The target is a glutaredoxin family protein from a Candidatus Woesearchaeota archaeon.

Target sequence: MIAKKITVYGAVSCPWCVKLKDWLESKKVKFTYVDVAKPENQAKVVEMAQKSGQMGIPVTIIDDDEVIIGFDRDKITKLAGIN

Starting minibinder sequence: GEEEEFFERFLKHQAEVFVIVAEALINALEKLLARDLSEEDRREVREAIREARKILREFKRELRRKSKKVLRVARRFRKLFRRILRLRRRLRRQ

Here is the predicted structure of the unmutated complex.
């Protein structure tokens, strides 16, 4: 089974982002969390906007390809292969 | 009241994200100007930056006033945002 690369874009001030982060941690799934408010992540924020076609968070990107907008645990489960 | 609570809850975190993304896009466009662009492409990028900065200034002003007009300003930016994304996509491949 090949592990999927999961990247979540969010912020501390975003309640749905916090809930999504907590959910992924509870599933003990490896993922990268990108805080959009940190200045060092500015280029990553541009890529998030480019790939998702919108300005909102949370955004989850799987294998640098599949884009999931919002708090959508079912879609993340299917596309990331989480049990 | 409920309108004030909605305004603070809705606008506090969504406005912060809006400003963050808008500023990141403006910075990305400014970096494109450092590349060897045609005069027409350079003009187009400069126009997009100018328009984005103008709208972002209006957004910040209406946000400080706690004005519901901030939503109309955000809607205007969405049109420009799509143009910016297309422009960046086209010029990055060069």
């Amino acid at each position: 089974m090949i592990a999927k690369k999961i990247t979540v874009y969010g912020a501390v001030s975003c309640p749905w982002c916090v809930k999504l982060k907590d959910w992924l941690e509870s599933k003990k799934v490896k993922f990268t969390y990108v805080d959009v408010a940190k200045p060092e992540n500015q280029a990553k924020v541009v890529e998030m906007a480019q790939k998702s076609g919108q300005m909102g968070i949370p955004v989850t990107i799987i294998d640098d390809d599949e884009v999931i907008i919002g708090f959508d645990r079912d879609k993340i489960t299917k596309l990331a292969g989480i049990n | 009241g409920e309108e004030e609570e909605f305004f603070e809850r809705f606008l506090k975190h969504q406005a912060e994200v809006f400003v963050i993304v808008a500023e990141a896009l403006i910075n990305a466009l400014e970096k494109l100007l450092a590349r060897d662009l045609s005069e027409e492409d350079r003009r187009e990028v400069r126009e997009a930056i100018r328009e984005a900065r103008k709208i972002l200034r209006e957004f910040k002003r209406e946000l400080r006033r706690k004005s519901k007009k901030v939503l109309r300003v955000a809607r205007r930016f969405r049109k420009l945002f799509r143009r910016i994304l297309r422009l960046r996509r086209r010029l990055r491949r060069q």

All structures and binding outcomes here were predicted by computation, and none was measured.

The first mutant of the binder combined Val21→Ile, Glu51→Arg, Lys66→Gly and Phe81→Leu. Val21, in helix 2, had packed against target Val45 and Met55, and Phe81, in helix 4, against target Ala49, Gly53, Gln54 and Met55. Glu51 and Lys66 made no steady contact. Predicted affinity stood above that of the starting design, and this mutant became the current lead. Ile21 kept valine's partners, while Leu81 kept only Gln54 and Met55. Aliphatic side chains of this size may have fitted better around the methionine, although no mutation was tested alone.

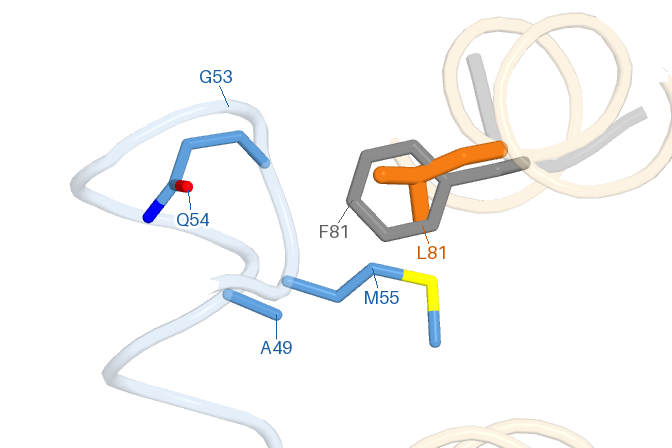
Binder Phe81→Leu beside target Ala49, Gly53, Gln54 and Met55, with the old side chain gray, the new one orange and target residues blue. In every panel, a dashed line is a polar contact in that particular model; the discussion ignores those that don't recur across predictions.

The next mutant carried Phe18→Ala, Ala22→Asp, Glu23→Ile and Arg88→Lys. In helix 2, Phe18 had rested on target Met55, while Ala22 grazed that residue and Glu23 grazed target Gln42. Arg88, in helix 4, had touched target Val46, formed a salt bridge with Glu47 and hydrogen-bonded to Gln50. The mutant was predicted to hold the target far more weakly than the current lead. No reliable bound arrangement emerged. Removing a ring and adding a charge beside the nonpolar Met55 were both plausible causes.

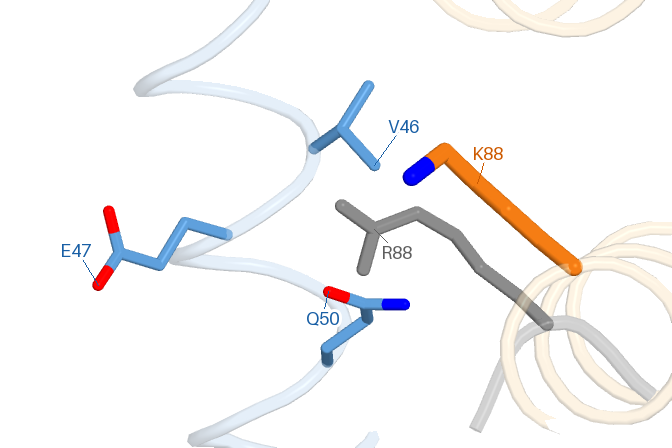
Arg88→Lys beside target Val46, Glu47 and Gln50.

Phe18→Pro, Asn27→His, Phe77→Trp and Arg89→His came next. Both phenylalanines had packed on target Met55, Asn27 had hydrogen-bonded to target Gln42, and Arg89 had brushed target Gln50. The computed verdict was much worse. Pro18 scarcely reached Met55, Trp77 still lay against it, and His27 touched Gln42 without the hydrogen bond. Proline, which lacks a backbone amide hydrogen, may also have disturbed helix 2.

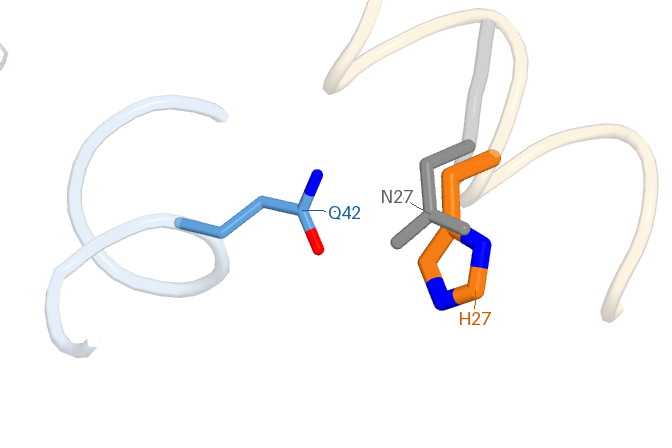
Asn27→His beside target Gln42.

Val17→Ile was paired with Arg89→Lys. Val17, in helix 2, had packed on target Ile57, and Arg89 lay at the edge of target Gln50. The predicted effect on binding was neutral, and the current lead stayed. Ile17 additionally reached target Ala11 and Val36, while Lys89 remained marginal. The wider nonpolar contact brought no evident benefit.

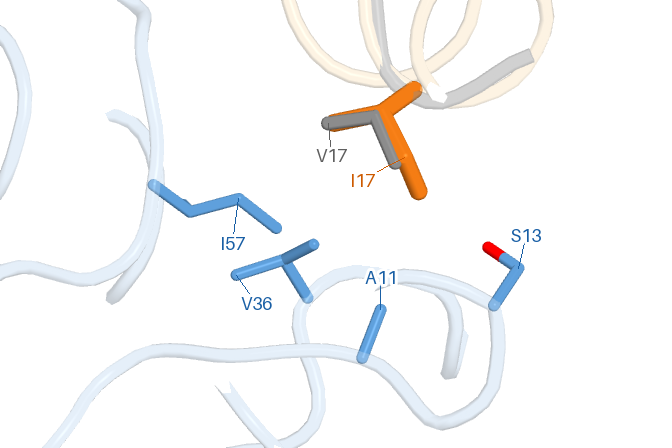
Val17→Ile among target Ala11, Ser13, Val36 and Ile57.

Val17→Ile, at the position facing target Ile57, was then combined with Leu91→Ile, at a helix 4 position without steady target contact. Modelled binding strength seemed level with the current lead, which was retained. Ile17 again met Ala11, Val36 and Ile57, and Ile91 stayed clear of the target. Position 17 apparently had room for an extra methyl group but little need of it.

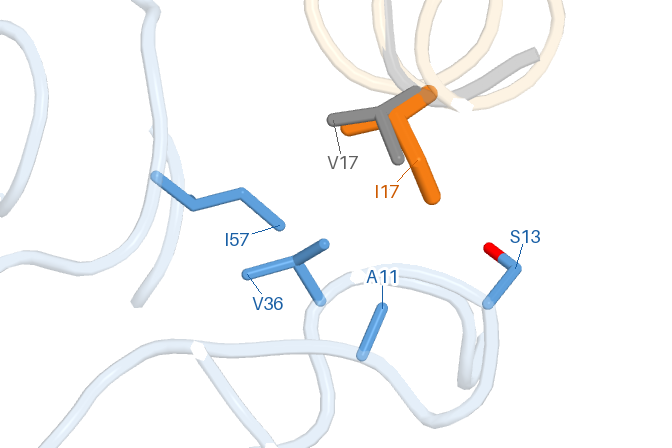
Val17→Ile with target Ala11, Ser13, Val36 and Ile57.

Ala22→Phe and Ala28→Val enlarged two residues of helix 2. Ala22 had only skimmed target Met55, whereas Ala28 sat against target Val46. Predicted affinity fell far below that of the current lead. Val28 still met Val46, but Phe22 found no steady partner and the binder shifted, losing the hydrogen bonds from Asn27 to target Gln42 and from the Leu85 backbone to target Gln50. The added bulk probably prevented close seating.

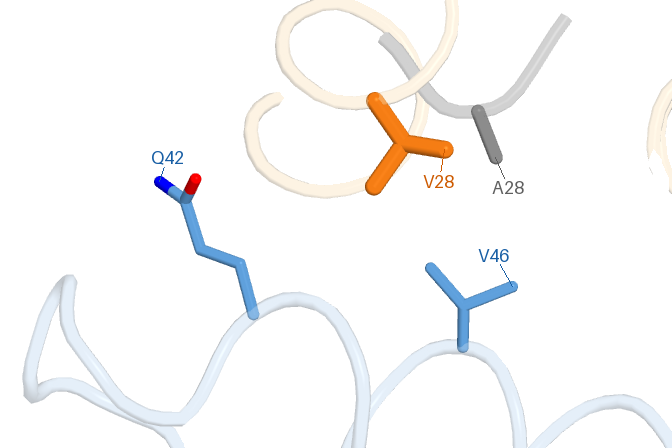
Ala28→Val beside target Gln42 and Val46.

Another mutant joined Ile21→Phe to Leu81→Met. Both original residues had packed on target Met55, with Ile21 also touching target Val45 and Leu81 touching target Gln54. A much weaker hold on the target was predicted. Phe21 extended to target Met48, but Met81 lost Gln54, and binder Leu85 lost target Gly53. The ring may have been too large for this shared patch, or the flexible methionine a poorer fit than leucine.

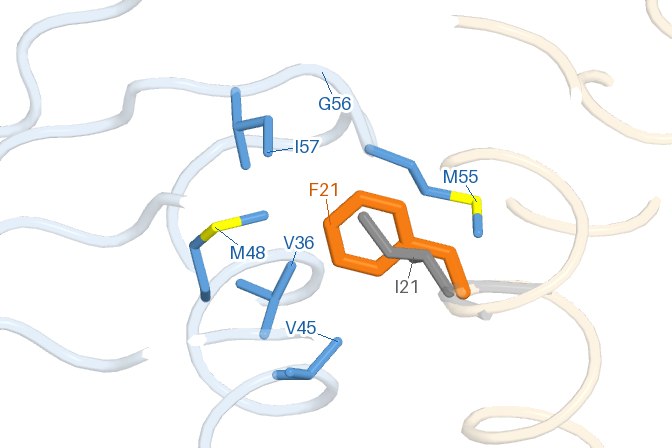
Ile21→Phe among target Val36, Val45, Met48, Met55, Gly56 and Ile57.

His13→Arg, Val70→Gln, Leu81→Phe and Arg88→Leu were made together. His13, in helix 1, had hydrogen-bonded to the backbone of target Ser13 and touched target Pro15, while Val70 had no steady contact. Leu81 lay on target Gln54 and Met55, and Arg88 engaged target Val46, Glu47 and Gln50. The computed result was worse. Phe81 regained Ala49 and Gly53, but Arg13 lacked the hydrogen bond and Leu88 hardly reached the target. The salt bridge from binder Arg92 to Glu47 and the Leu85 backbone bond to Gln50 also disappeared, so the cost may have been spread over several sites.

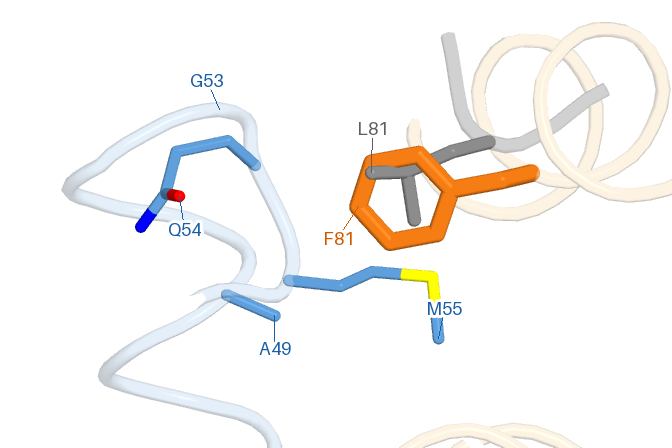
Leu81→Phe beside target Ala49, Gly53, Gln54 and Met55.

Phe77→Ile and Arg88→Asn both lay in helix 4, where Phe77 had covered target Met55 and Arg88 had spanned target Val46, Glu47 and Gln50. The predicted effect was strongly unfavorable. Ile77 made no steady contact, Asn88 merely grazed Gln50, and binder Leu81, Leu85 and Arg92 each lost contact with a partner. The shorter side chains probably loosened the helix along its length.

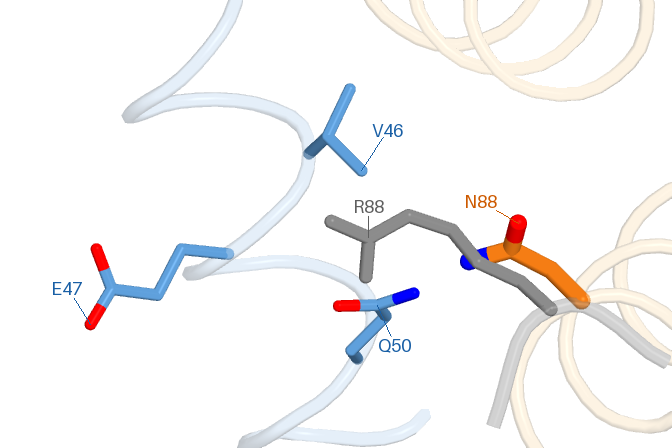
Arg88→Asn beside target Val46, Glu47 and Gln50.

The following mutant contained Leu25→Arg, Asn27→Met, Leu85→Asn and Arg88→Leu. Leu25, in helix 2, had lightly touched target Val46 and Ala49, and Asn27 had bonded to target Gln42. Leu85 had packed on target Ala49, Gln50 and Gly53, next to Arg88 and its salt bridge to target Glu47. Modelled binding seemed far weaker than for the current lead. The complex could not be placed with confidence. Polar groups had replaced leucines at a largely nonpolar patch while polar bonding groups were removed nearby, and either change could have been responsible.

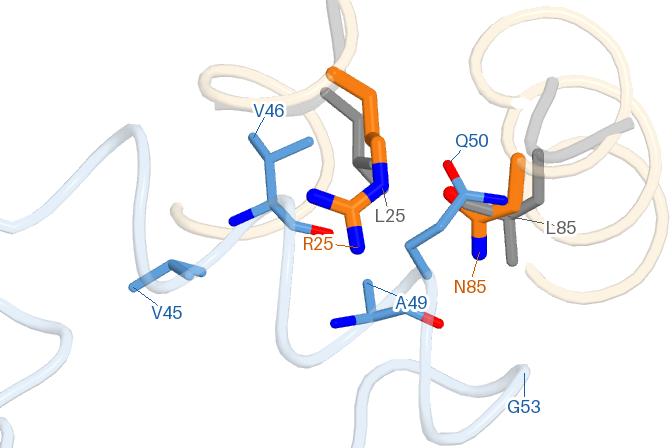
Leu85→Asn and Leu25→Arg, with the mutant overlaid on the earlier design's pose, near target Val45, Val46, Ala49, Gln50 and Gly53.

Leu11→Val and His13→Gln altered helix 1. Leu11 had no steady target contact, whereas His13 bonded to the backbone of target Ser13 and touched target Pro15. Predicted affinity rose above that of the current lead, and the mutant took its place. Gln13 only brushed target Trp16, Val11 still had no partner, and binder Val17 slackened against target Ile57. Binder Phe6, however, now packed on target Gly56, Ile57 and Ile69. The gain therefore seemed indirect, perhaps arising from a resettling of helix 1 that brought this ring onto a nonpolar surface.

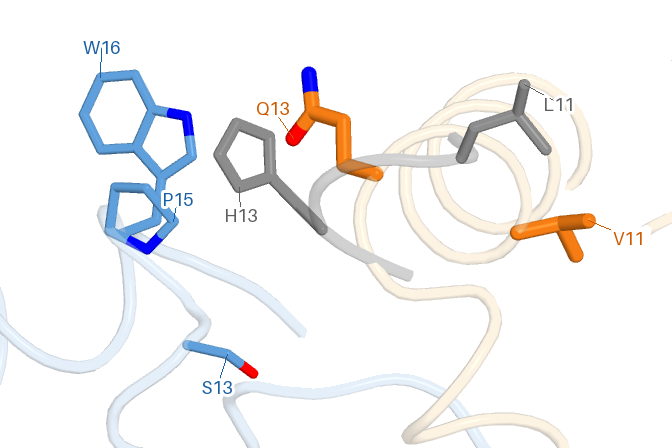
His13→Gln and Leu11→Val near target Ser13, Pro15 and Trp16.

The new lead received Gln14→Asn, Ala22→Lys, Leu85→Thr and Arg92→Asn. Gln14, in a loop, had hydrogen-bonded to target Ser13 and touched target Cys14, and Ala22 had grazed target Met55. Leu85 covered target Ala49, Gln50 and Gly53, and Arg92 paired with target Glu47. The target was expected to be held far less tightly. Asn14 kept only Cys14, Thr85 kept only Gln50, and Lys22 stayed marginal. Neither Asn92 nor binder Arg88 paired with Glu47. The weakened grip of helix 4 was a likely contributor.

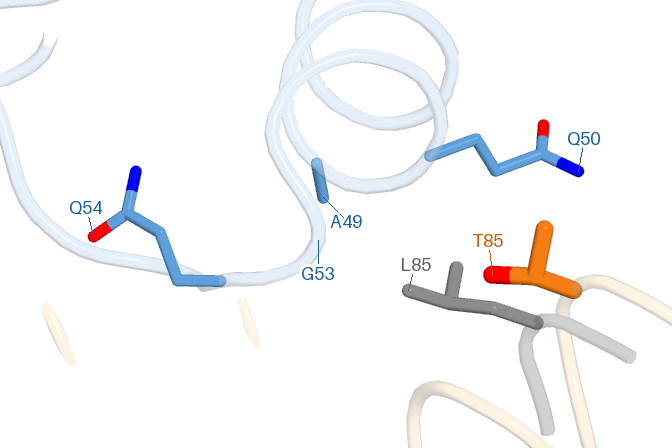
Leu85→Thr beside target Ala49, Gln50, Gly53 and Gln54.

Leu25→Gln and Arg89→Asn changed two residues with only glancing contacts, the first to target Val46 and Ala49 and the second to target Gln50. The prediction was much worse. Gln25 remained a light contact and Asn89 gained a hydrogen bond to Gln50, yet binder Phe6 left target Gly56, Ile57 and Ile69. The local contacts did not explain the loss, though Leu25 may have supported the binder's own helical packing.

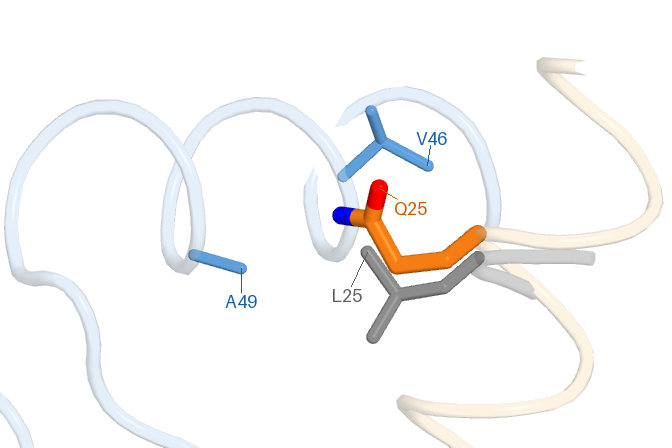
Leu25→Gln beside target Val46 and Ala49.

Gln14→Asn was next combined with Val17→Leu. Gln14 had bonded to target Ser13, and Val17 now sat loosely among target Ala11, Ser13, Val36 and Ile57. The computed effect was neutral, leaving the current lead in place. Asn14 lost the hydrogen bonds, while Leu17 packed on target Ala11 and Cys14. Either those bonds mattered little or the new packing offset their loss.

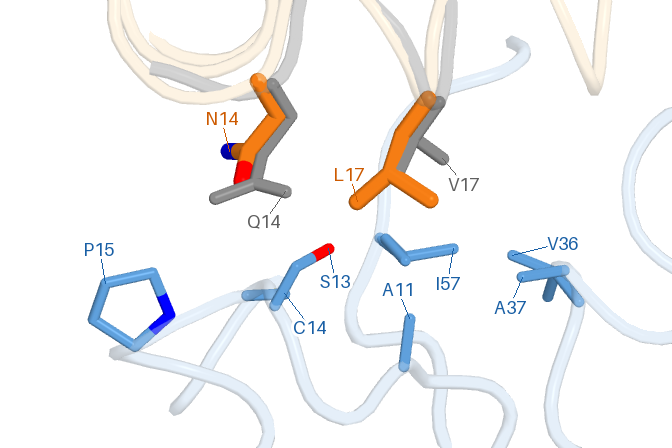
Val17→Leu and Gln14→Asn among target Ala11, Ser13, Cys14, Pro15, Val36, Ala37 and Ile57.

Gln13→Val accompanied Arg88→Tyr. Gln13 had just reached target Trp16, and Arg88 had engaged target Val46, Glu47 and Gln50. Predicted binding strength seemed lower than for the current lead. Tyr88 packed on Val46 and Gln50 without a salt bridge, and Val13 settled on target Ser13 and Cys14. The binder shifted and its Phe6 lost target Gly56, Ile57 and Ile69, which may have outweighed the new contacts.

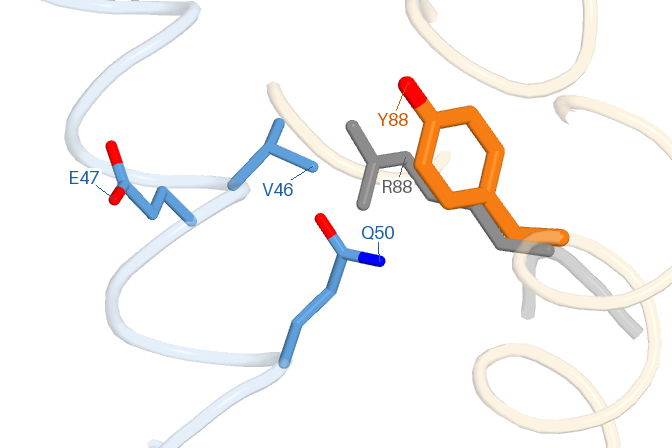
Arg88→Tyr beside target Val46, Glu47 and Gln50.

Ile21→Val, Leu25→Phe, Asn27→Asp and Leu85→Ile formed another mutant. Ile21 had packed on target Val45 and Met55, Leu25 had skimmed target Val46 and Ala49, Asn27 had bonded to target Gln42, and Leu85 had covered target Ala49, Gln50 and Gly53. Computed affinity stood far below that of the current lead. Val21 kept its partners and Phe25 pressed on Val46 and Ala49, but Ile85 lost Ala49, Asp27 lost the hydrogen bond, and binder Phe6 came off its patch. The ring at position 25 may have displaced its neighbors.

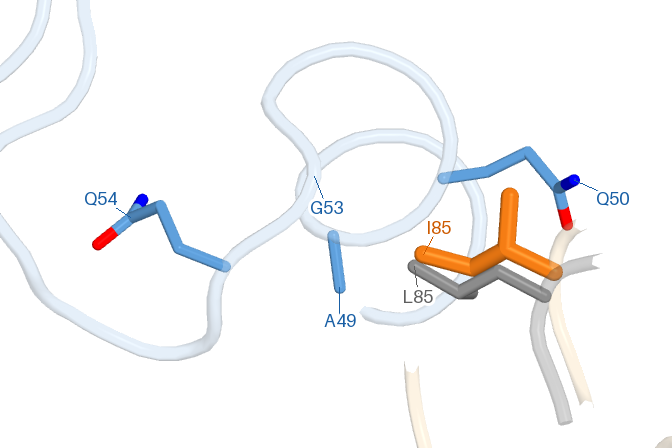
Leu85→Ile beside target Ala49, Gln50, Gly53 and Gln54.

Arg88→Phe and Arg89→Lys replaced adjacent arginines, the first engaged with target Val46, Glu47 and Gln50 and the second barely reaching Gln50. The mutant was predicted to hold the target about as tightly as the current lead, which was kept. Phe88 packed on Val46 and Gln50, and Lys89 had no steady contact. The salt bridges to Glu47 and the Leu85 backbone bond to Gln50 were gone, suggesting that broad packing at position 88 could substitute for these polar interactions.

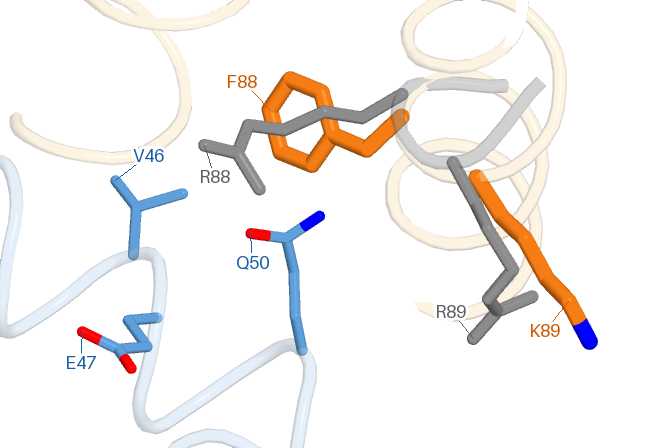
Arg88→Phe and Arg89→Lys beside target Val46, Glu47 and Gln50.

Arg51→Glu and Leu81→Phe restored two starting residues. Arg51, in helix 3, had no steady target contact, while Leu81 lay on target Gln54 and Met55. The modelled outcome was worse. Phe81 again added target Ala49 and Gly53, but binder Leu85 lost Gly53, and binder Glu2 came near the like-charged target Asp72. Since Glu51 also stayed off the target, the ring at 81 was the likelier cause, although an effect of the charge reversal could not be excluded.

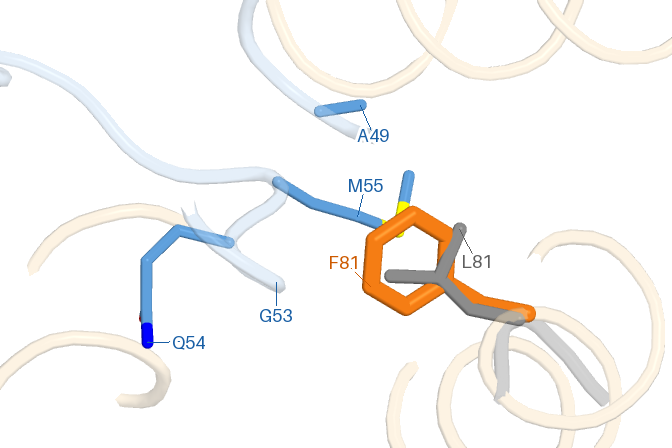
Leu81→Phe against target Ala49, Gly53, Gln54 and Met55.

Val17→Met was paired with Leu85→Ser. Val17 had made light contacts around target Ala11 and Ile57, and Leu85 had packed on target Ala49, Gln50 and Gly53, with a backbone hydrogen bond to Gln50. The predicted effect was strongly unfavorable. Met17 packed on Ala11 and Ile57, but Ser85 kept only packing on Gln50, the binder shifted, and its Phe6 lost target Gly56, Ile57 and Ile69. Because position 17 had tolerated other nonpolar residues, the loss of Leu85 was the more probable cause.

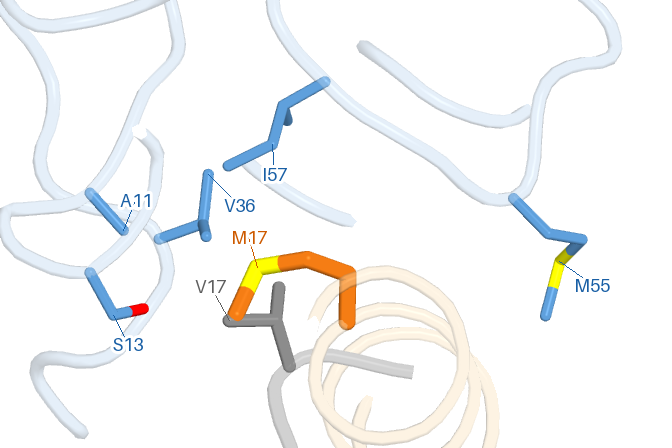
Val17→Met among target Ala11, Ser13, Val36, Met55 and Ile57.

The best design overall carried Leu11→Val, His13→Gln, Val21→Ile, Glu51→Arg, Lys66→Gly and Phe81→Leu. It had a confidently modelled interface and was predicted to bind far better than the starting design.

Final sequence: GEEEEFFERFVKQQAEVFVIIAEALINALEKLLARDLSEEDRREVREAIRRARKILREFKRELRRGSKKVLRVARRFRKLLRRILRLRRRLRRQ

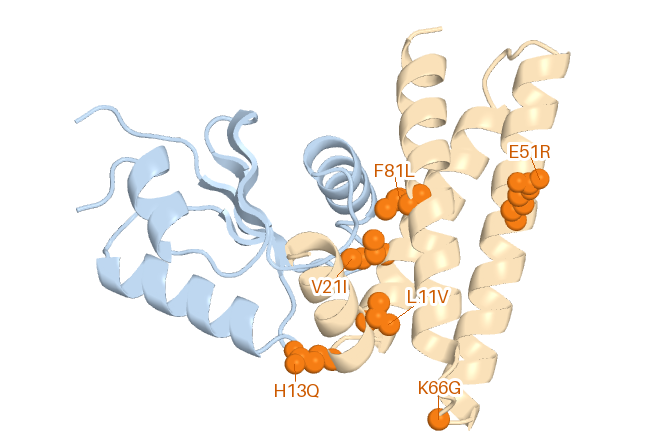
The final complex, with the target pale blue, the binder pale orange and side chains that differ from the start as orange spheres.

The predictions favored a nonpolar enclosure for target Met55, built from binder Phe10, Phe18, Ile21, Phe77 and Leu81, with leucine apparently preferable to phenylalanine at 81. They also favored binder Phe6 lying on target Gly56, Ile57, Ile69 and Gly70. Along the target helix running through Gln42 and Gln50, the preferred binder residues were small alanines at 24 and 28, leucines at 25 and 85, and Asn27 as a hydrogen-bond partner for Gln42. Binder Arg88 and Arg92 complemented target Glu47, although phenylalanine at 88 served about as well. Position 17 accepted valine, isoleucine or leucine, and the hydrogen bonds from binder Gln14 to target Ser13 seemed replaceable.

The changes to avoid, all inferred from combined mutations, were removing the rings at 18 or 77, adding bulk at 22 or 28, placing a ring at 21, putting polar residues at 25 or 85, and shortening 88. Additional contacts often accompanied weaker predicted binding, and the favored designs were those whose side chains let the binder's helices sit against the target together.